Q: The target is a TfoX N-terminal domain-containing protein from an Actinomycetes bacterium: MGAHEPTVLRARLEELPNELPFEVTTRPMMGGFIGYADGRAFVSISTGGLGVKLLPADRDRALTRPRAARMRHSPEEAESMRYVTFSDADTADDDFMIDWLIVAGRSAPPKKKR

The starting binder is an antibody Fv: VH: QVQLVQSGAEVKKPGSSVKVSCKASGGIFDVRSISWVRQAPGQGLEWMGWIRPFNGKTNYAQKFQGRVIITADESSNTAYMELNSLKSEDTAVYYCAKIYLMRASEYSSNEFTVLDIWGQGTMVTVSS VL: DIVLTQTPLSLPVSLGDQASISCRSSQSLVDSEGNNYLHWYLQKPGQSPKLLIYKASNRFSGVPDRFSGSGSGTDFTLKISRVEAEDLGVYFCSQSLQLYIFTFGAGTKLELK

Predicted structure:
């Protein structure tokens, strides 16, 4: 499996709990996984990579990184466009990714009622 | 780029305690782990311990167990190192340093840590 | 406990000389993938230490290519091909075989003759 495979990315996410100020859980979703910070969605994993869910100002800062991009994987682009993916090099850098995972997890909204 | 700024030099009597501060600023992110290292005059570097400010978890070098207390105030991005029961042998420059976590290689799950950003140092002199 | 032994403790040089500093570890620092968890720091006079070389041979950002590191397992070497004035100071080897544990050698002072 390559470093971009959803199951590899999920495993990396689940190995970081000691580095994060919240509990991480994952749940299978169509084509990948959703990561939760204390039960709030903060990560989306697909064949397109690992995206972190960010508030607008944080997205603007994240998008200054080379090859950072907003996720696009459905016709309902509004929710997926809240997530940002990074270059393969940045994604492989645990120190870099932990910082953005913390920003995403701390700014994640409360669980949506269904 | 994050910078680590330490409190000023201190002169202490034997048997007393010292508390050195280390404030992180200028970076986009809070510093996740701070290590403390000291250097006696003309001597090498001795690692003392580290802290993760967000949960207060610490790890102390065996030599300093029972004498060192490392704390942090996450809201002010400041870590503290307190050394108790001071002796003349504790005269040293005390550094805080940021721990940087790196993967051993692109495809490895193995990791290692280095100290990539250091504070300016705080001279602590213990004399009668 | 891992002990790092540096030699020499003092290395007098003239500017333009080649310099070679040795670090020996009491335990092997190489993993099964060939990664060597040995690093080099430089402390210039009056300054705090700065990371110079990581994993035995990789230059940290901004480090000139006249610095090179080599070695594996227990024996490591730092070389400076042509010493410049800004290279003077104390060189420390350090190991990180244990994550979040920091061990340093005693240091090698590179100084003018």
């Amino acid at each position: 499996m390559g470093a971009h495979e959803p199951t590899v990315l999920r495993a990396r996410l689940e190995e970081l709990p000691n580095e994060l100020p919240f509990e991480v859980t994952t749940r299978p979703m169509m084509g990948g996984f959703i990561g939760y910070a204390d039960g709030r969605a903060f990560v989306s994993i697909s064949t397109g990579g690992l995206g972190v869910k960010l508030l607008p100002a944080d997205r603007d800062r994240a998008l200054t990184r080379p090859r950072a991009a907003r996720m696009r994987h459905s016709p309902e682009e509004a929710e997926s466009m809240r997530y940002v993916t990074f270059s393969d090099a940045d994604t492989a850098d645990d120190d870099f990714m932990i910082d953005w995972l913390i920003v995403a997890g701390r700014s994640a909204p409360p669980k949506k009622k269904r | 780029q994050v910078q680590l700024v330490q409190s000023g030099a201190e002169v202490k009597k034997p048997g007393s305690s010292v508390k050195v501060s280390c404030k992180a600023s200028g970076g986009i992110f809070d510093v996740r782990s701070i290590s403390w290292v000291r250097q006696a005059p003309g001597q090498g570097l001795e690692w003392m311990g580290w802290i993760r400010p967000f949960n207060g978890k610490t790890n102390y070098a065996q030599k300093f167990q029972g004498r060192v207390i490392i704390t942090a105030d996450e809201s002010s991005n400041t870590a503290y190192m307190e050394l108790n029961s001071l002796k003349s042998e504790d005269t040293a420059v005390y550094y805080c340093a940021k721990i940087y976590l790196m993967r051993a290689s692109e495809y490895s799950s193995n990791e290692f840590t280095v100290l990539d950003i250091w504070g300016q140092g705080t001279m602590v002199t213990v004399s009668s | 406990d891992i002990v790092l032994t540096q030699t020499p403790l003092s290395l007098p040089v003239s500017l333009g000389d080649q310099a070679s500093i040795s670090c020996r570890s009491s335990q092997s620092l190489v993993d099964s993938e060939g990664n060597n968890y040995l690093h080099w720091y430089l402390q210039k006079p009056g300054q705090s230490p700065k990371l110079l070389i990581y994993k035995a041979s990789n230059r940290f950002s901004g480090v000139p290519d006249r610095f090179s590191g080599s070695g594996s397992g227990t024996d490591f070497t730092l070389k400076i091909s042509r010493v410049e004035a800004e290279d003077l100071g104390v060189y420390f080897c350090s190991q990180s075989l244990q994550l979040y544990i920091f061990t340093f050698g005693a240091g090698t002072k590179l100084e003018l003759k």

Where do they meet?

A: On a mostly helical surface, where the target's acidic Glu15, Glu19, Asp93, Asp94, Asp95 and Asp99 lie alongside its hydrophobic Leu20, Pro21, Trp100 and Val103 and basic Arg12 and Arg106. I label binder residues heavy-chain or light-chain, numbered sequentially along each chain. All structures and outcomes here come from a prediction model, and real binding may differ.

Q: With the starting design as our template, does heavy-chain D30G/F54Y/R103I make the association less stable?

A: Yes, it is predicted to be less stable. In the template, heavy-chain Asp30 and Arg103 form salt bridges with target Arg106 and Asp94, while heavy-chain Phe54 rests against target Glu19, Leu20 and Pro21. The swaps remove two charges and add a hydroxyl to the ring, but the variant cannot be placed reliably, and no single swap can be blamed.

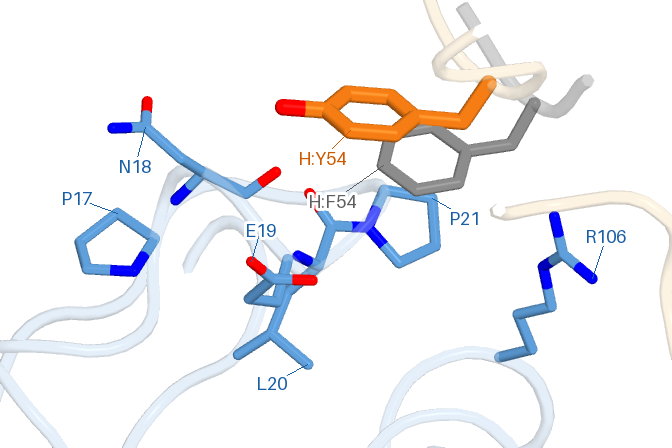
Heavy-chain F54Y overlaid on the template's pose near target Glu19, Leu20 and Pro21, with the old side chain gray, the new one orange and target residues blue. These views use one predicted model apiece and draw its polar contacts as dashes; the text counts only contacts that most of the models share.

Q: Tighter or looser binding after heavy-chain R32H/R52E/Y100E?

A: Looser, the model predicts, with no dependable pose. Beforehand, heavy-chain Arg32 pairs with target Asp95 and Asp99, heavy-chain Arg52 pairs with target Glu19, and heavy-chain Tyr100 lies against target Asp95. Losing two positive charges and adding two negative ones probably suits this acidic surface poorly.

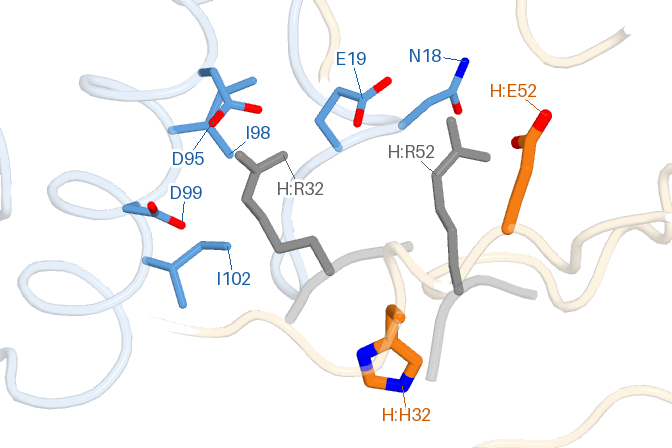
Heavy-chain R32H/R52E overlaid on the template's pose near target Glu19, Asp95 and Asp99.

Q: What does heavy-chain I28L do to affinity?

A: It reduces predicted affinity. The isoleucine only grazes target Arg61, yet with leucine the complex has no clear arrangement. That faint contact doesn't explain the loss.

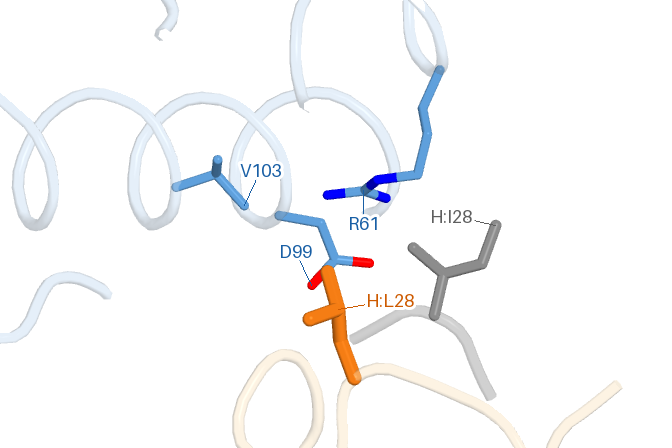
Heavy-chain I28L overlaid on the template's pose near target Arg61, Asp99 and Val103.

Q: After heavy-chain Y100R/E111R with light-chain Q98K, does the binder bind more or less avidly?

A: Far more avidly, by prediction, and this becomes the template. Heavy-chain Arg100 keeps the tyrosine's packing against target Asp95 and adds salt bridges to it and Asp93. Heavy-chain Glu111 sits near target Asp94, like charge against like, whereas its arginine replacement pairs with both Asp94 and Glu15, despite nearby target Arg12. Light-chain position 98 makes no lasting contact either way. Better charge matching is the likely cause, though the three swaps come together.

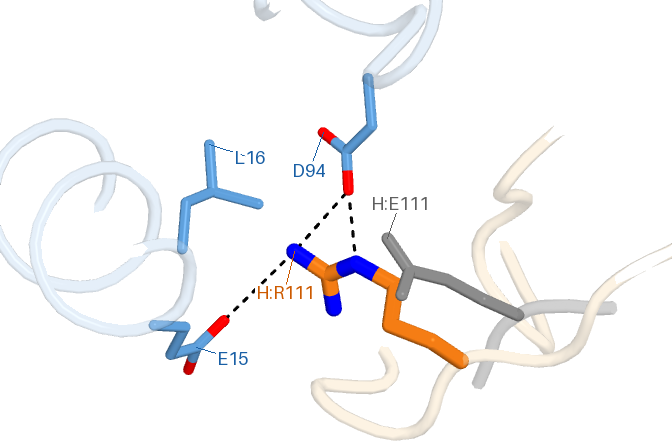
Heavy-chain E111R beside target Glu15, Leu16 and Asp94.

Q: Does heavy-chain D30P/E106P make the association less stable?

A: No, the modelled association becomes more stable, and both prolines join the template. Heavy-chain Asp30 already lacks its original salt bridge going into this round, and neither position holds the target before or after. The prolines may stiffen the loops, or shedding two negative charges may help, but the contacts give no answer.

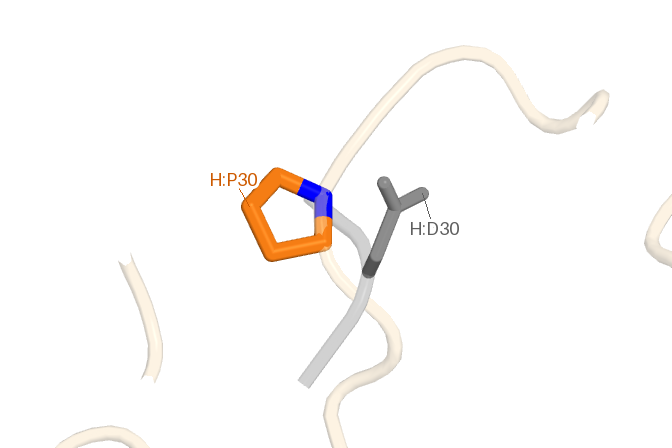
Heavy-chain D30P, with no target residue close enough to draw.

Q: Tighter or looser after heavy-chain S105G?

A: Neither, really, in the prediction. Serine and glycine both lack a persistent target contact at this spot in CDR-H3, and the template keeps serine.

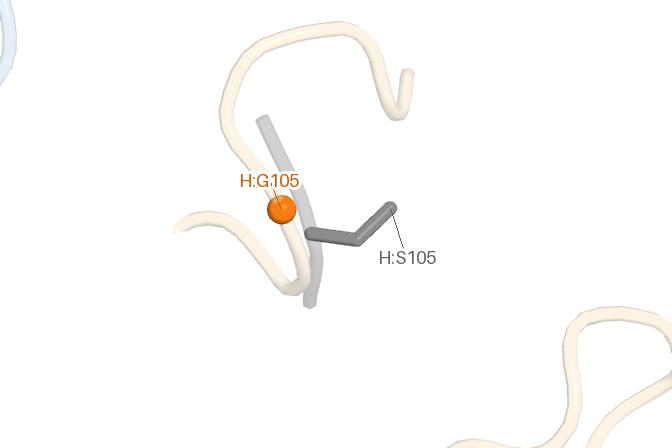
Heavy-chain S105G, with no target residue within drawing range.

Q: What does heavy-chain P53L do to affinity?

A: It raises computed affinity, and the leucine is carried forward. Neither residue engages the target directly. Elsewhere, heavy-chain Ile28 loses its packing against target Trp100, and heavy-chain Arg32 loses a hydrogen bond to the target's Asp95 backbone, so contacts don't account for the gain. Perhaps removing proline lets the flanking heavy-chain Arg52 and Phe54 settle better.

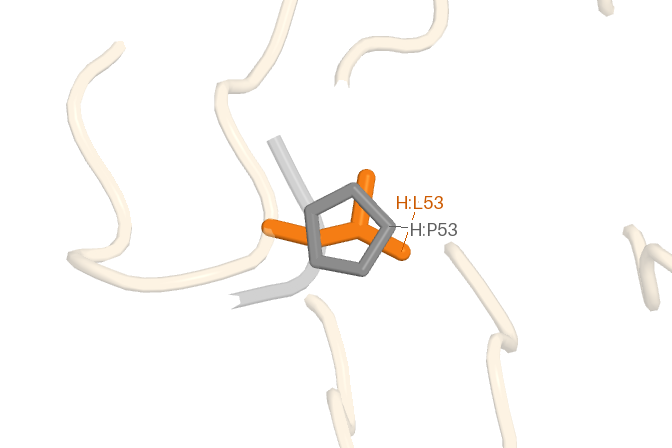
Heavy-chain P53L, with no target residue near enough to show.

Q: After heavy-chain P30K/R103N/Y107F, is binding more or less avid?

A: Apparently neither; predicted binding looks unchanged, so the template stays. Heavy-chain Arg103 bridges to target Glu15 and Asp94 but lies against the like-charged target Arg12. Asparagine instead hydrogen-bonds to that aspartate's side chain and backbone. Heavy-chain position 30 just brushes target Asp99 either way, and the ring at heavy-chain 107 goes from grazing target Met1 to resting on Thr91 and Ala92. Meanwhile, heavy-chain Arg111 nears target Arg12, and light-chain Tyr100 loses packing against target Glu19. Gains and losses may cancel.

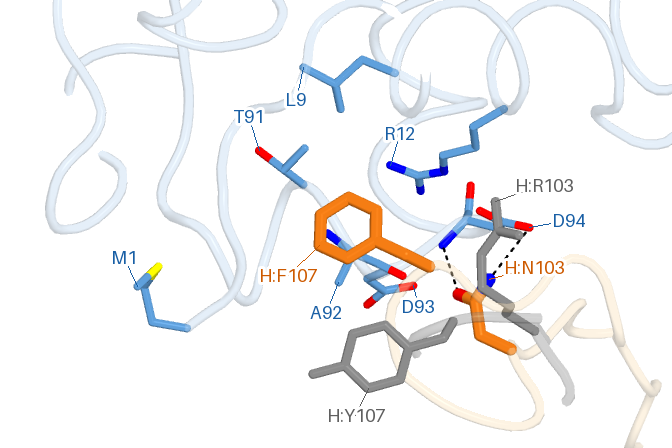
Heavy-chain R103N/Y107F with target Met1, Arg12, Thr91, Ala92 and Asp94.

Q: Does heavy-chain F29D/F54L/R100K make the association less stable?

A: Yes, far less stable in the model, with no trustworthy pose. The template's heavy-chain Phe29 nestles against target Asp99, Trp100 and Val103, where aspartate would likely lose packing and meet repulsion. The round also removes the ring covering target Glu19 through Pro21 and replaces the arginine paired with target Asp93, so the blame cannot be divided.

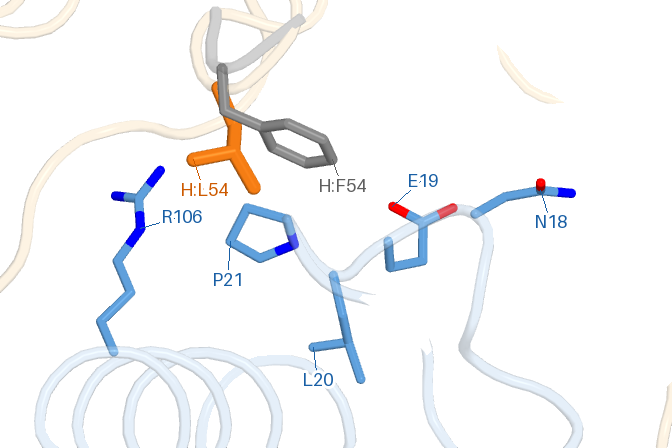
Heavy-chain F54L overlaid on the template's pose near target Glu19, Leu20 and Pro21.

Q: Tighter or looser after heavy-chain R103N alone?

A: Expected binding is about the same, and arginine stays. Salt bridges to target Glu15 and Asp94 again give way to hydrogen bonds with Asp94. One like-charge encounter with target Arg12 disappears, but heavy-chain Arg111 picks up another. A neutral hydrogen-bonding side chain seems sufficient here.

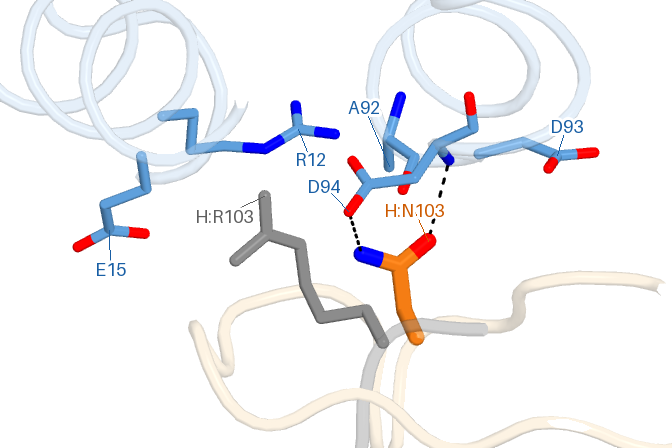
Heavy-chain R103N beside target Arg12, Glu15 and Asp94.

Q: What does heavy-chain Y107F alone do to affinity?

A: It leaves predicted affinity about where it is, and the template stands. Tyrosine skims target Met1, while phenylalanine lies against target Gly2, suggesting that the hydroxyl matters little.

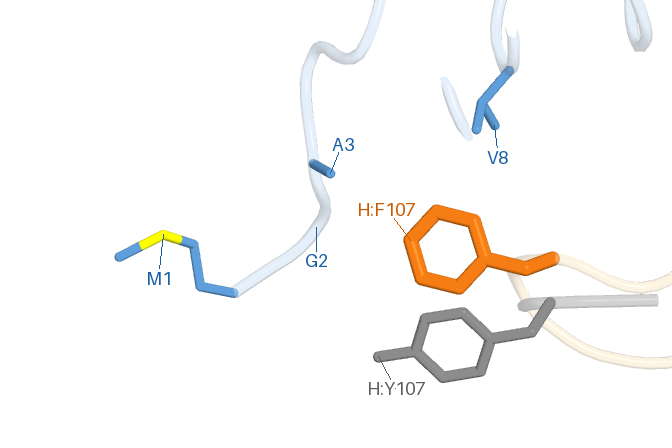
Heavy-chain Y107F near target Met1, Gly2, Ala3 and Val8.

Q: After heavy-chain T58A/R100Y/R111E, does the binder bind more or less avidly?

A: Less avidly, the prediction suggests. Restoring heavy-chain Tyr100 keeps the packing against target Asp95 but forfeits the bridge to Asp93. Restoring heavy-chain Glu111 trades bridges with target Glu15 and Asp94 for a negative charge beside Asp94. Light-chain Tyr100 also loses packing against target Glu19. Heavy-chain position 58 has no regular contact in either form, so the lost arginines are the likelier cause, though neither is tested alone.

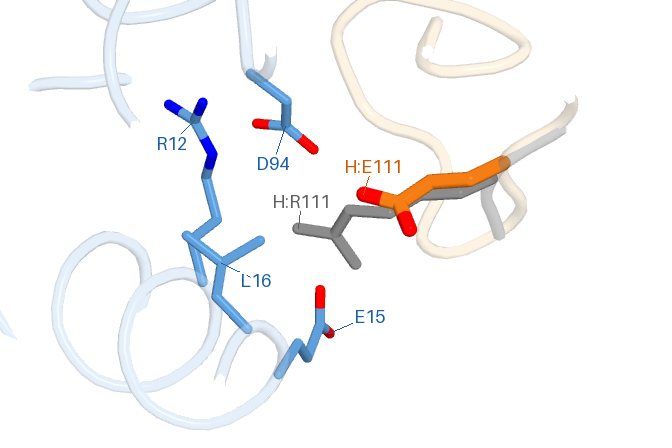
Heavy-chain R111E beside target Arg12, Glu15 and Asp94.

Q: Does heavy-chain F29E/R52Y/L101W make the association less stable?

A: Yes, computed stability falls sharply, and the binder shifts. Heavy-chain Glu29 gains a bridge to target Arg106 but lacks phenylalanine's contact with target Trp100. Heavy-chain Tyr52 hardly reaches target Glu19, whereas arginine pairs with it and hydrogen-bonds to the target's Asn18 backbone. Heavy-chain position 101 leaves target Glu19 and bonds through its backbone to target Asp94 and Asp95.

Other contacts appear too, but heavy-chain Phe54 lets go of target Leu20 and Pro21, and heavy-chain Glu74 loses its bridge to target Arg106. The new contacts apparently cannot replace the old.

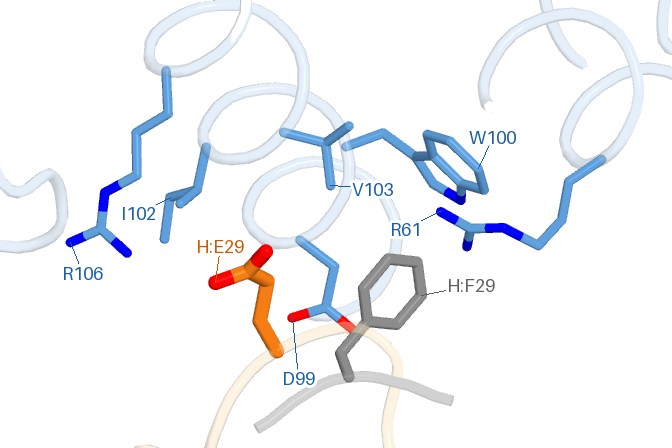
Heavy-chain F29E among target Asp99, Trp100, Val103 and Arg106.

Q: Tighter or looser after heavy-chain F54L with light-chain Y100W?

A: Much looser, as modelled. Leucine retains target Pro21 but misses Glu19 and Leu20. Light-chain Tyr100 lies against target Glu19 and hydrogen-bonds to it, while tryptophan scarcely touches it. Both swaps loosen the hold on that glutamate, which may outweigh new backbone hydrogen bonds at target Asp95.

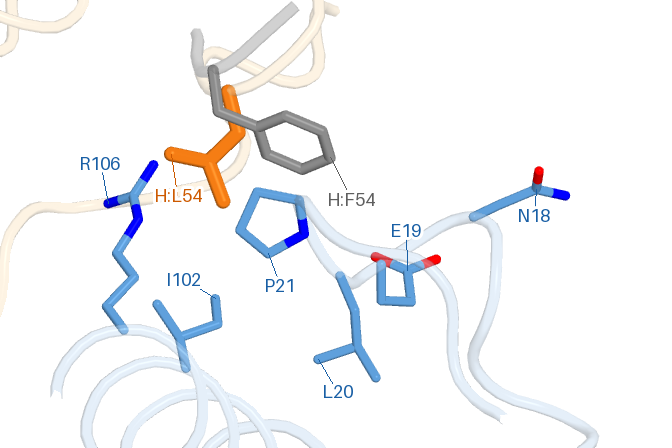
Heavy-chain F54L beside target Glu19, Leu20 and Pro21.

Q: What does heavy-chain F54S do to affinity?

A: It greatly reduces predicted affinity. Phenylalanine spans target Glu19, Leu20 and Pro21, while small, polar serine keeps no consistent contact. This swap isolates the position and suggests that the ring's broad packing surface matters.

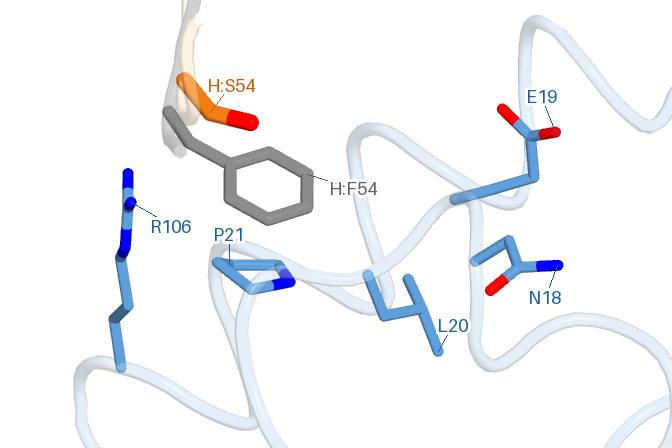
Heavy-chain F54S near target Glu19, Leu20 and Pro21.

Q: Which design comes out best overall?

A: The template carrying heavy-chain D30P/P53L/Y100R/E106P/E111R and light-chain Q98K. It is predicted to bind far better than the start, with a confidently modelled interface: VH: QVQLVQSGAEVKKPGSSVKVSCKASGGIFPVRSISWVRQAPGQGLEWMGWIRLFNGKTNYAQKFQGRVIITADESSNTAYMELNSLKSEDTAVYYCAKIRLMRASPYSSNRFTVLDIWGQGTMVTVSS VL: DIVLTQTPLSLPVSLGDQASISCRSSQSLVDSEGNNYLHWYLQKPGQSPKLLIYKASNRFSGVPDRFSGSGSGTDFTLKISRVEAEDLGVYFCSQSLKLYIFTFGAGTKLELK

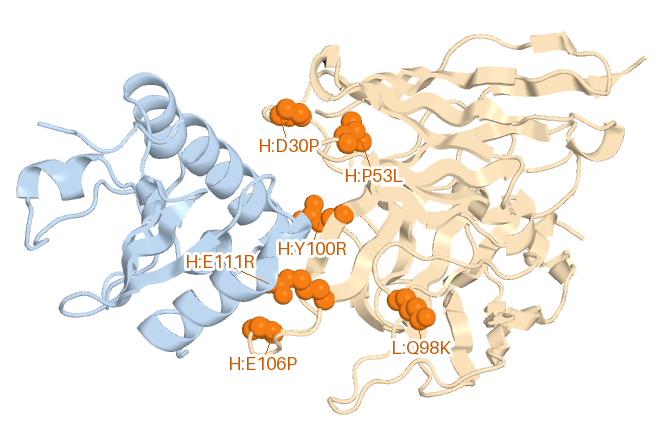
The final complex, with the target pale blue, the binder pale orange and side chains that differ from the start as orange spheres.

Q: So what does this target want from a binder?

A: The predictions favor positive charge facing its acids and aromatic rings over its hydrophobic patches. Heavy-chain Arg32 pairs with target Asp95 and Asp99, heavy-chain Arg52 with target Glu19, heavy-chain Arg100 with target Asp93, and heavy-chain Arg111 with target Glu15 and Asp94. Light-chain Tyr100 adds a hydrogen bond to target Glu19, and heavy-chain Glu74 meets target Arg106. Among the rings, heavy-chain Phe54 has the clearest support, while the case for heavy-chain Phe29 rests on combined swaps.

In the heavy-chain loops, the model prefers Ile28, Leu53 and the Pro30/Pro106 pair, and tolerates Asn103, Gly105 and Phe107. It disfavors placing acids opposite the target's acids, shrinking heavy-chain Phe54, and giving up the contacts around target Glu19.